# Designing an antibody against a DUF3883 domain

The target is a DUF3883 domain-containing protein, and the sequence used here may represent just one domain of it.

Target sequence: MIESKAIEFVAKYYQNLGYSVIDRQKDNVGYDLLVENSIEKLHIEVKGTSGPDRRFFLSRNERRKSEEIPEWRLALVSSALSKPRMKIYTASEMERAFSFDAKCWECTENNQDTSL

Starting antibody Fv: VH: EVQLQESGPSLVKPSQTLSLTCSVTGDSITRGLWSWIRKFPGNKLEYMGYITGLGNTYYHPSLKSRISITRDTSKNQYYLQLNSVTTEDTATYYCARKVMDYWGQGTSVTVSS VL: DIVLTQSPATLSVTPGDSVSLSCRASQSVFDFLHWYQQKSHESPRLLIKYADQLESGIPSRFSGSGSGTDFTLSINSVETEDFGMYFCQQTWDNPYTFGGGTKLEIK

A model of the two together, with the target as the first chain:
Amino acid sequence: MIESKAIEFVAKYYQNLGYSVIDRQKDNVGYDLLVENSIEKLHIEVKGTSGPDRRFFLSRNERRKSEEIPEWRLALVSSALSKPRMKIYTASEMERAFSFDAKCWECTENNQDTSL
Amino acid sequence: EVQLQESGPSLVKPSQTLSLTCSVTGDSITRGLWSWIRKFPGNKLEYMGYITGLGNTYYHPSLKSRISITRDTSKNQYYLQLNSVTTEDTATYYCARKVMDYWGQGTSVTVSS
Amino acid sequence: DIVLTQSPATLSVTPGDSVSLSCRASQSVFDFLHWYQQKSHESPRLLIKYADQLESGIPSRFSGSGSGTDFTLSINSVETEDFGMYFCQQTWDNPYTFGGGTKLEIK
């Protein structure tokens, strides 16, 4: 509910600016919206919150895509169900604007004994 | 520094086609959203439709059978055609850039026999 | 279609008064609500975009508030140049629509 409302809000924002907007959530492409005008084609990852706090979870895959794709953008929609406020970040703006705190661990066995 | 200017006839006969031009300077019509709005006698505003920088159009449903919005990017102009006009189409017509931050001066069009 | 109802239809004030103009939407438009001023024989002029963002070059005595269905344009200490028509517009859903307007006139 929060995520779908946030995505709708971001889509309307870009539509108001004359972008073509394509919902990619169902296409398993690793971002939520494709937005395009004559000079740019952006991959928008949308994060929504119920409150005014700009705090969200970013998966490893999402962070990897932000590092690999120059056209990647974060759209953060705070208070998504009441008085939505949106802010758009490039990957470098996101890295500067937020403190990243690890919330999980990928555990890999050290033994690479493939001689067996 | 962005300027929009409407041009076209001030008098059109019923059943004819109203054709207007919006000339844009200071910005490229290949970006953004480019609108047509009209103001009826009595201060009633109607959003007629738009063309985007990629050439996609939207038309008000009540006008969809009669309206066409097109463009010429080499001249940086976009156009309104409204077919089969009646006296109810008498209005001041405006062109405007998205979220209507820049408007043309408006052109008064009278439909009468 | 989303209907925007502006009230009052006419507001008579003396320069120096502070006023509030109302715009109510028939369904939520979130913050996709914009305010325009139109003086006699002029084109509309954008004052406030997205409910509360003051457009560049507009005096700070103008402000906007609200979200969802209830919106207000406020003018702190009206000046003689402020008299004219005021329109709200929604751009949440097509067709985009305007309110019927509020006339601000000298008392």

The site combines a helical stretch from E8 to L17, the loop residue G18, and nearby strand and loop segments at E36 to I39 and S82 to R85. Target residues have no prefix, while H: and L: mark the antibody's heavy and light chains, each numbered sequentially. Everything said about binding is inferred from computed structures, with nothing measured. Each trial is compared with the reference, the best design up to that point.

## 1. Position L:31

Swapping D to I at position L:31 comes out ahead in the prediction. Both side chains lie against F9 from CDR-L1, and framework residue L:S67 gains a hydrogen bond to the backbone of S82. An uncharged side chain probably suits the aromatic surface better than a carboxylate, which is costly to strip of water. This design becomes the reference.

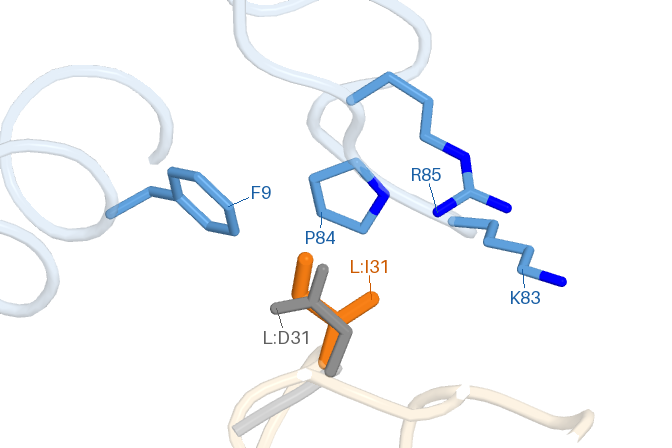
D to I at L:31 beside F9, K83, P84 and R85, with the old side chain in gray, the new one in orange and target residues in blue. Only one of the repeated predictions is pictured each time, with dashes for its possible hydrogen bonds; only those that persist from model to model count as bonds in the text.

## 2. Position L:96

With Y to I at position L:96, the antibody is expected to be a weaker binder. The CDR-L3 tyrosine only grazes N16, and isoleucine makes no lasting target contact. H:L33 also loses N16, and the L:S67 hydrogen bond disappears, suggesting that the ring supports its surroundings. Tyrosine stays.

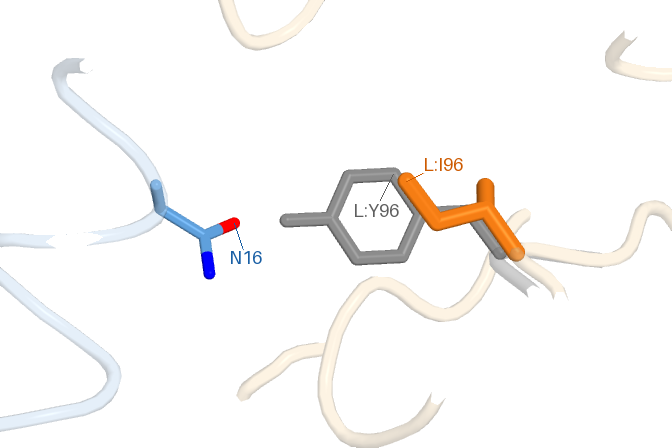
Y to I at L:96, near N16.

## 3. Positions H:53 and H:98

Together, G to R at position H:53 and K to I at position H:98 are predicted to be severely damaging. In the reference, the CDR-H2 glycine brushes G18 and the CDR-H3 lysine brushes N16 and L17. The variant has no reliable modelled placement. Arginine may crowd a space that fits glycine, but the swaps cannot be judged separately. Neither is kept.

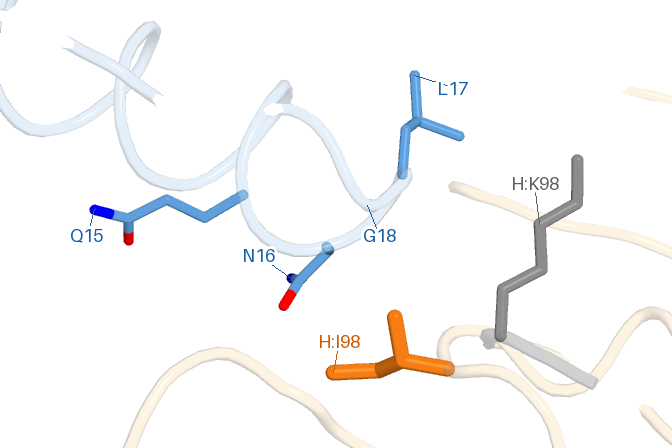
K to I at H:98, with Q15, N16, L17 and G18.

## 4. Positions L:32 and L:96

The combination of F to Y at position L:32 and Y to N at position L:96 falls far behind in the prediction. L:F32 in CDR-L1 normally nestles among F9, K12, Y13 and N16, while L:Y96 skims N16. After the swaps, the binding arrangement is too uncertain to read. Burying a hydroxyl or losing the L:96 ring could each be costly. The reference stands.

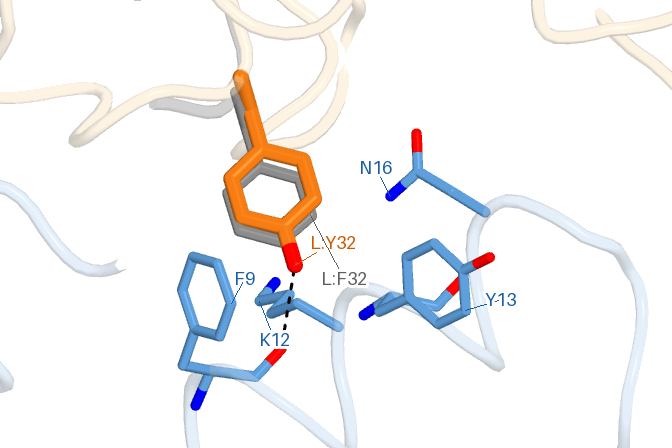
F to Y at L:32, among F9, K12, Y13 and N16.

## 5. Positions H:31 and H:98

Pairing R to T at position H:31 with K to N at position H:98 is computed to be favorable. Threonine preserves the CDR-H1 contact with I39, asparagine settles against L17 where lysine hardly reached, and L:Y96 gains a hydrogen bond to N16. Shorter, neutral side chains may fit these surfaces more easily, although neither swap can be credited alone. Both enter the reference.

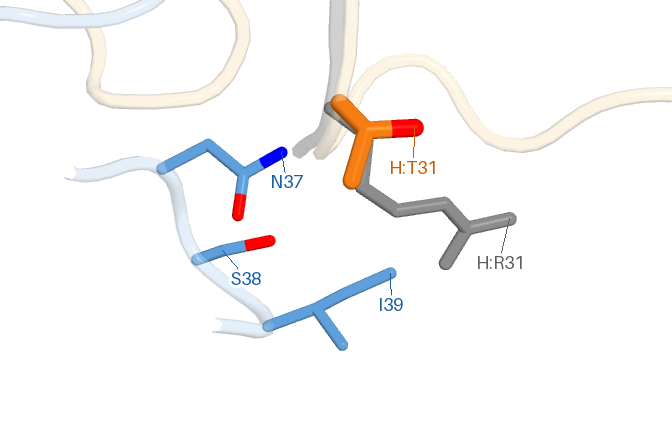
R to T at H:31, alongside N37, S38 and I39.

## 6. Position H:98

N to F at position H:98 is predicted to be damaging. The ring rests on N16, whereas asparagine rests on L17, and neighboring H:V99 loses its own contact with N16. The added bulk seems to displace existing packing. Asparagine is retained.

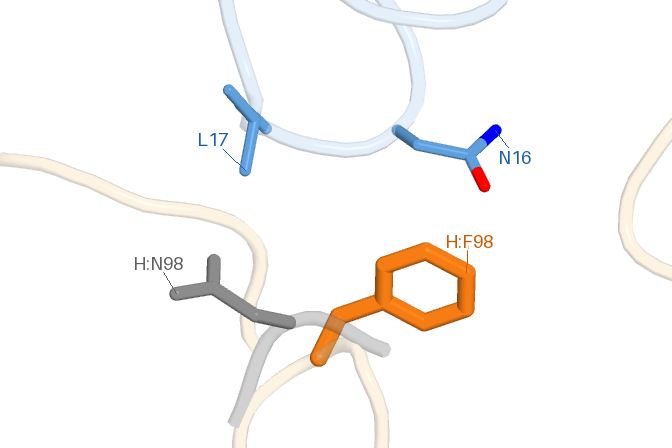
N to F at H:98, next to N16 and L17.

## 7. Position L:96

The prediction is essentially unchanged by Y to F at position L:96. Removing the hydroxyl ends the hydrogen bond to N16 and leaves only a glancing contact. Set beside trial 2, this suggests that the aromatic ring matters more than the bond. The reference keeps tyrosine.

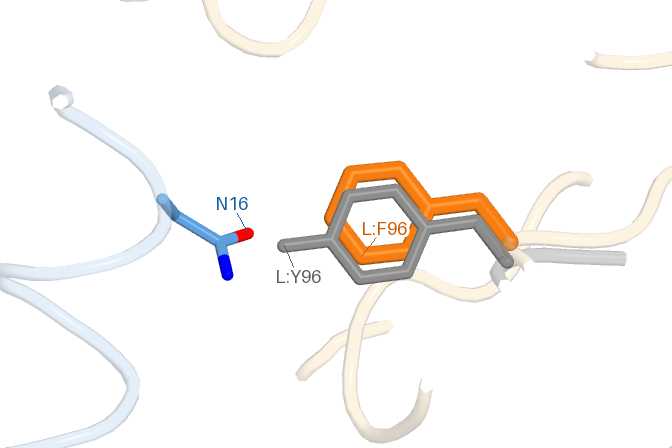
Y to F at L:96, with N16.

## 8. Position H:33

L to F at position H:33 is expected to give a much weaker binder. In CDR-H1, leucine covers N16 and G18, and phenylalanine extends this to L17. However, H:T52 loses G18, H:N98 loses L17 and L:I31 loses K83. Glycine leaves the target backbone exposed to close approach, and a rigid ring here may hold neighboring residues away. Leucine remains.

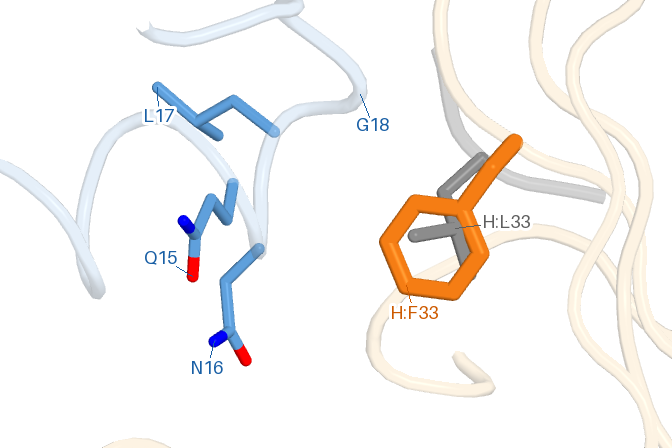
L to F at H:33, facing Q15, N16, L17 and G18.

## 9. Position H:32

Changing G to M at position H:32 is predicted to be tolerated, without gain. Both residues make only marginal contact with L17 and G18. H:L33 and H:N98 lose their packing on N16 and L17 respectively, and the L:Y96 hydrogen bond goes. The contacts do not explain why this costs so little. The swap is not adopted.

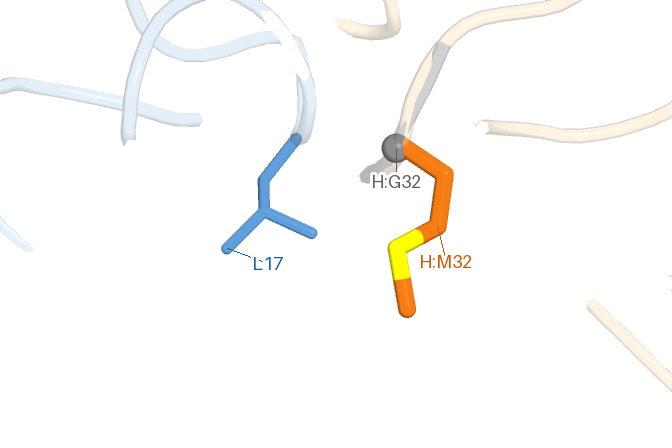
G to M at H:32, near L17.

## 10. Positions L:50 and L:52

Combining Y to L at position L:50 with D to Y at position L:52 is computed to be highly unfavorable. Leucine keeps the CDR-L2 contact with Y13 and adds N16 and L17, but the new tyrosine finds no steady partner, whereas aspartate forms salt bridges with K83 and R85. The antibody shifts, gaining contacts such as H:L33 with Q15 while losing the H:T30 backbone hydrogen bond to S38 and the H:T31 contact with I39. Lost charge pairing is a plausible cause, though it is not isolated. Both swaps are dropped.

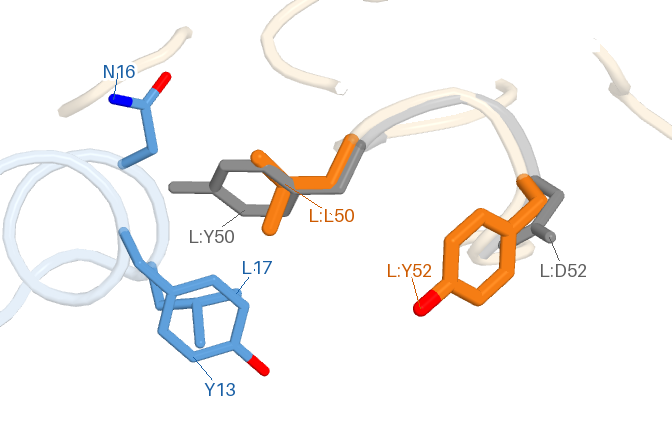
Y to L at L:50 and D to Y at L:52 near Y13, N16 and L17, with the old binder laid onto the new pose.

## 11. Position L:32

On its own, F to Q at position L:32 comes out far behind in the prediction. Glutamine has the same neighbors, F9, K12, Y13 and N16, but contacts them only loosely. A flexible amide apparently cannot replace a broad, nonpolar ring against this helix. Phenylalanine stays.

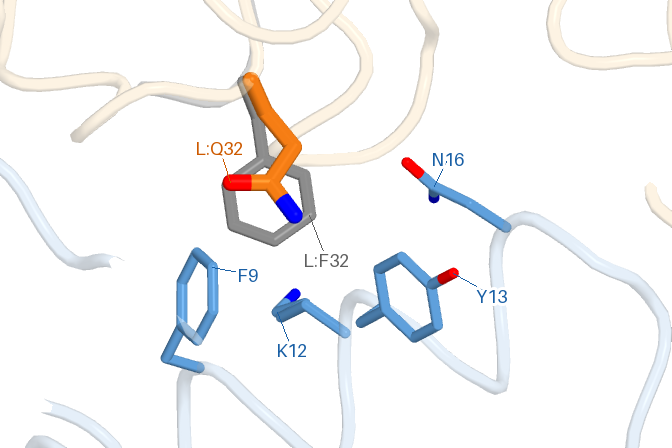
F to Q at L:32, surrounded by F9, K12, Y13 and N16.

## 12. Position L:30

F to V at position L:30 is predicted to be advantageous. In the current reference, this CDR-L1 phenylalanine leans on K5, whereas valine sits against F9 and P84. The compact side chain may fit that hydrophobic patch better. The gain comes despite losing the H:N98 contact with L17 and the hydrogen bonds from L:S67 and L:Y96. This design is the new reference.

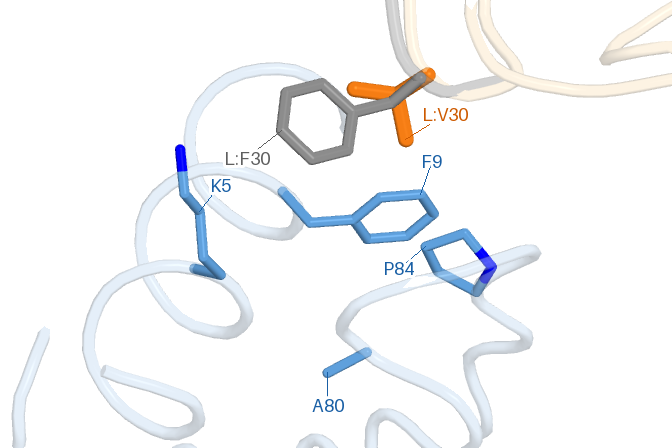
F to V at L:30, with K5, F9, A80 and P84.

## 13. Position L:31

I to V at position L:31 is computed to be neutral. Valine keeps the contacts with F9 and K83, so isoleucine's extra carbon appears dispensable. H:N98 regains L17 and L:Y96 regains its hydrogen bond, without evident benefit. The reference is unchanged.

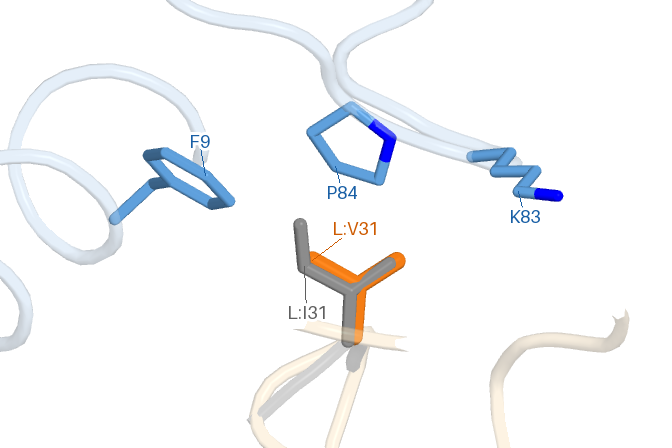
I to V at L:31, beside F9, K83 and P84.

## 14. Positions H:56 and L:31

N to S at position H:56, together with I to T at position L:31, comes out about level in the prediction. Neither residue at H:56 engages the target consistently. Threonine keeps K83 but loses F9, and the H:N98 and L:Y96 contacts return as in trial 13. A neutral, branched side chain may therefore suffice at L:31, even a partly polar one. Neither swap is carried forward.

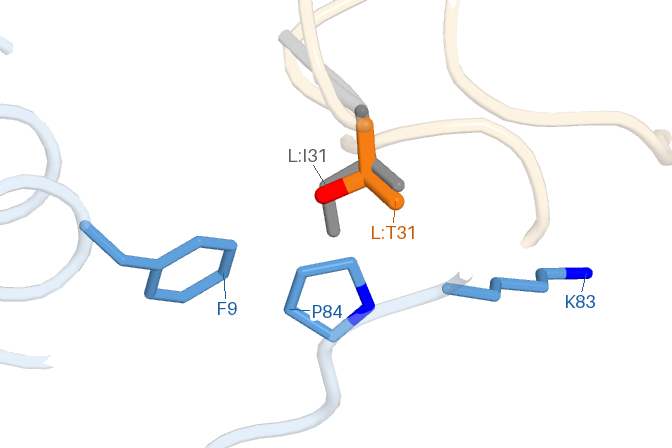
I to T at L:31, near F9, K83 and P84.

## 15. Position H:33

With L to Y at position H:33, predicted binding is weaker. Tyrosine still covers N16 and G18, and H:L54 gains E36, but H:T52 loses G18, just as it does with phenylalanine. Both rings seem too bulky, although the contacts do not establish why tyrosine costs less. Leucine is kept.

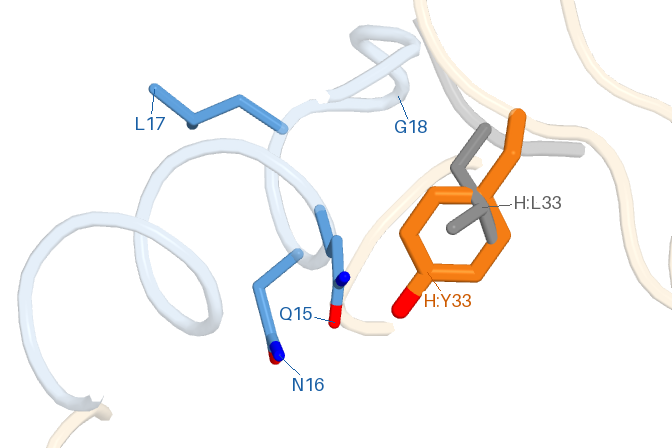
L to Y at H:33, with Q15, N16, L17 and G18.

## The resulting design

The best design comes from trial 12 and differs from the start at H:T31, H:N98, L:V30 and L:I31. It is expected to be a much stronger binder than the starting antibody, and its interface is modelled with confidence.

Final sequence: VH: EVQLQESGPSLVKPSQTLSLTCSVTGDSITTGLWSWIRKFPGNKLEYMGYITGLGNTYYHPSLKSRISITRDTSKNQYYLQLNSVTTEDTATYYCARNVMDYWGQGTSVTVSS VL: DIVLTQSPATLSVTPGDSVSLSCRASQSVVIFLHWYQQKSHESPRLLIKYADQLESGIPSRFSGSGSGTDFTLSINSVETEDFGMYFCQQTWDNPYTFGGGTKLEIK

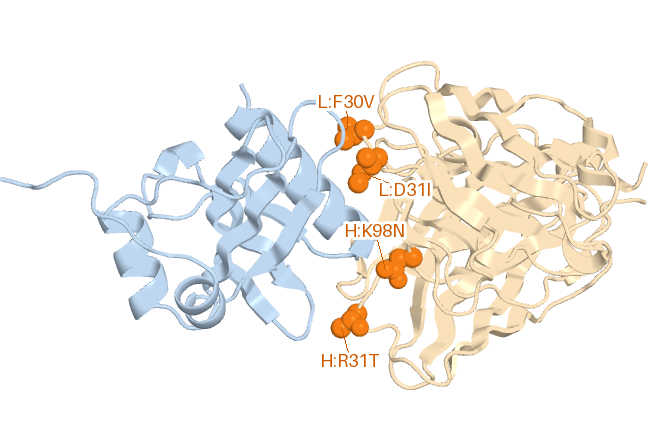
The final complex, with the target in pale blue, the binder in pale orange and side chains that differ from the start as orange spheres.

## What this target wants

The predictions favor a nonpolar ring at L:32 against F9, K12, Y13 and N16, flanked by compact, uncharged, branched residues at L:30 and L:31. An aromatic residue is favored at L:96, with its hydroxyl optional. The modelled interface also rests on residues never varied alone: L:Y50 on Y13, acidic L:D52 with K83 and R85, L:T91 hydrogen bonding to N16, L:W92 against E8, F9 and K12, and acidic L:D93 with K12.

On the heavy chain, the predictions favor leucine at H:33 over N16 and G18, and the short, neutral pair H:T31 and H:N98. H:T30, H:T52 and H:L54 complete the contact with G18, N37 and S38. The predictions argue against rings at H:33 or H:98, aspartate at L:31 and glutamine at L:32, and less directly against a large residue at H:53 or an uncharged one at L:52. Across this site, they favor side chains that fit without displacing their neighbors.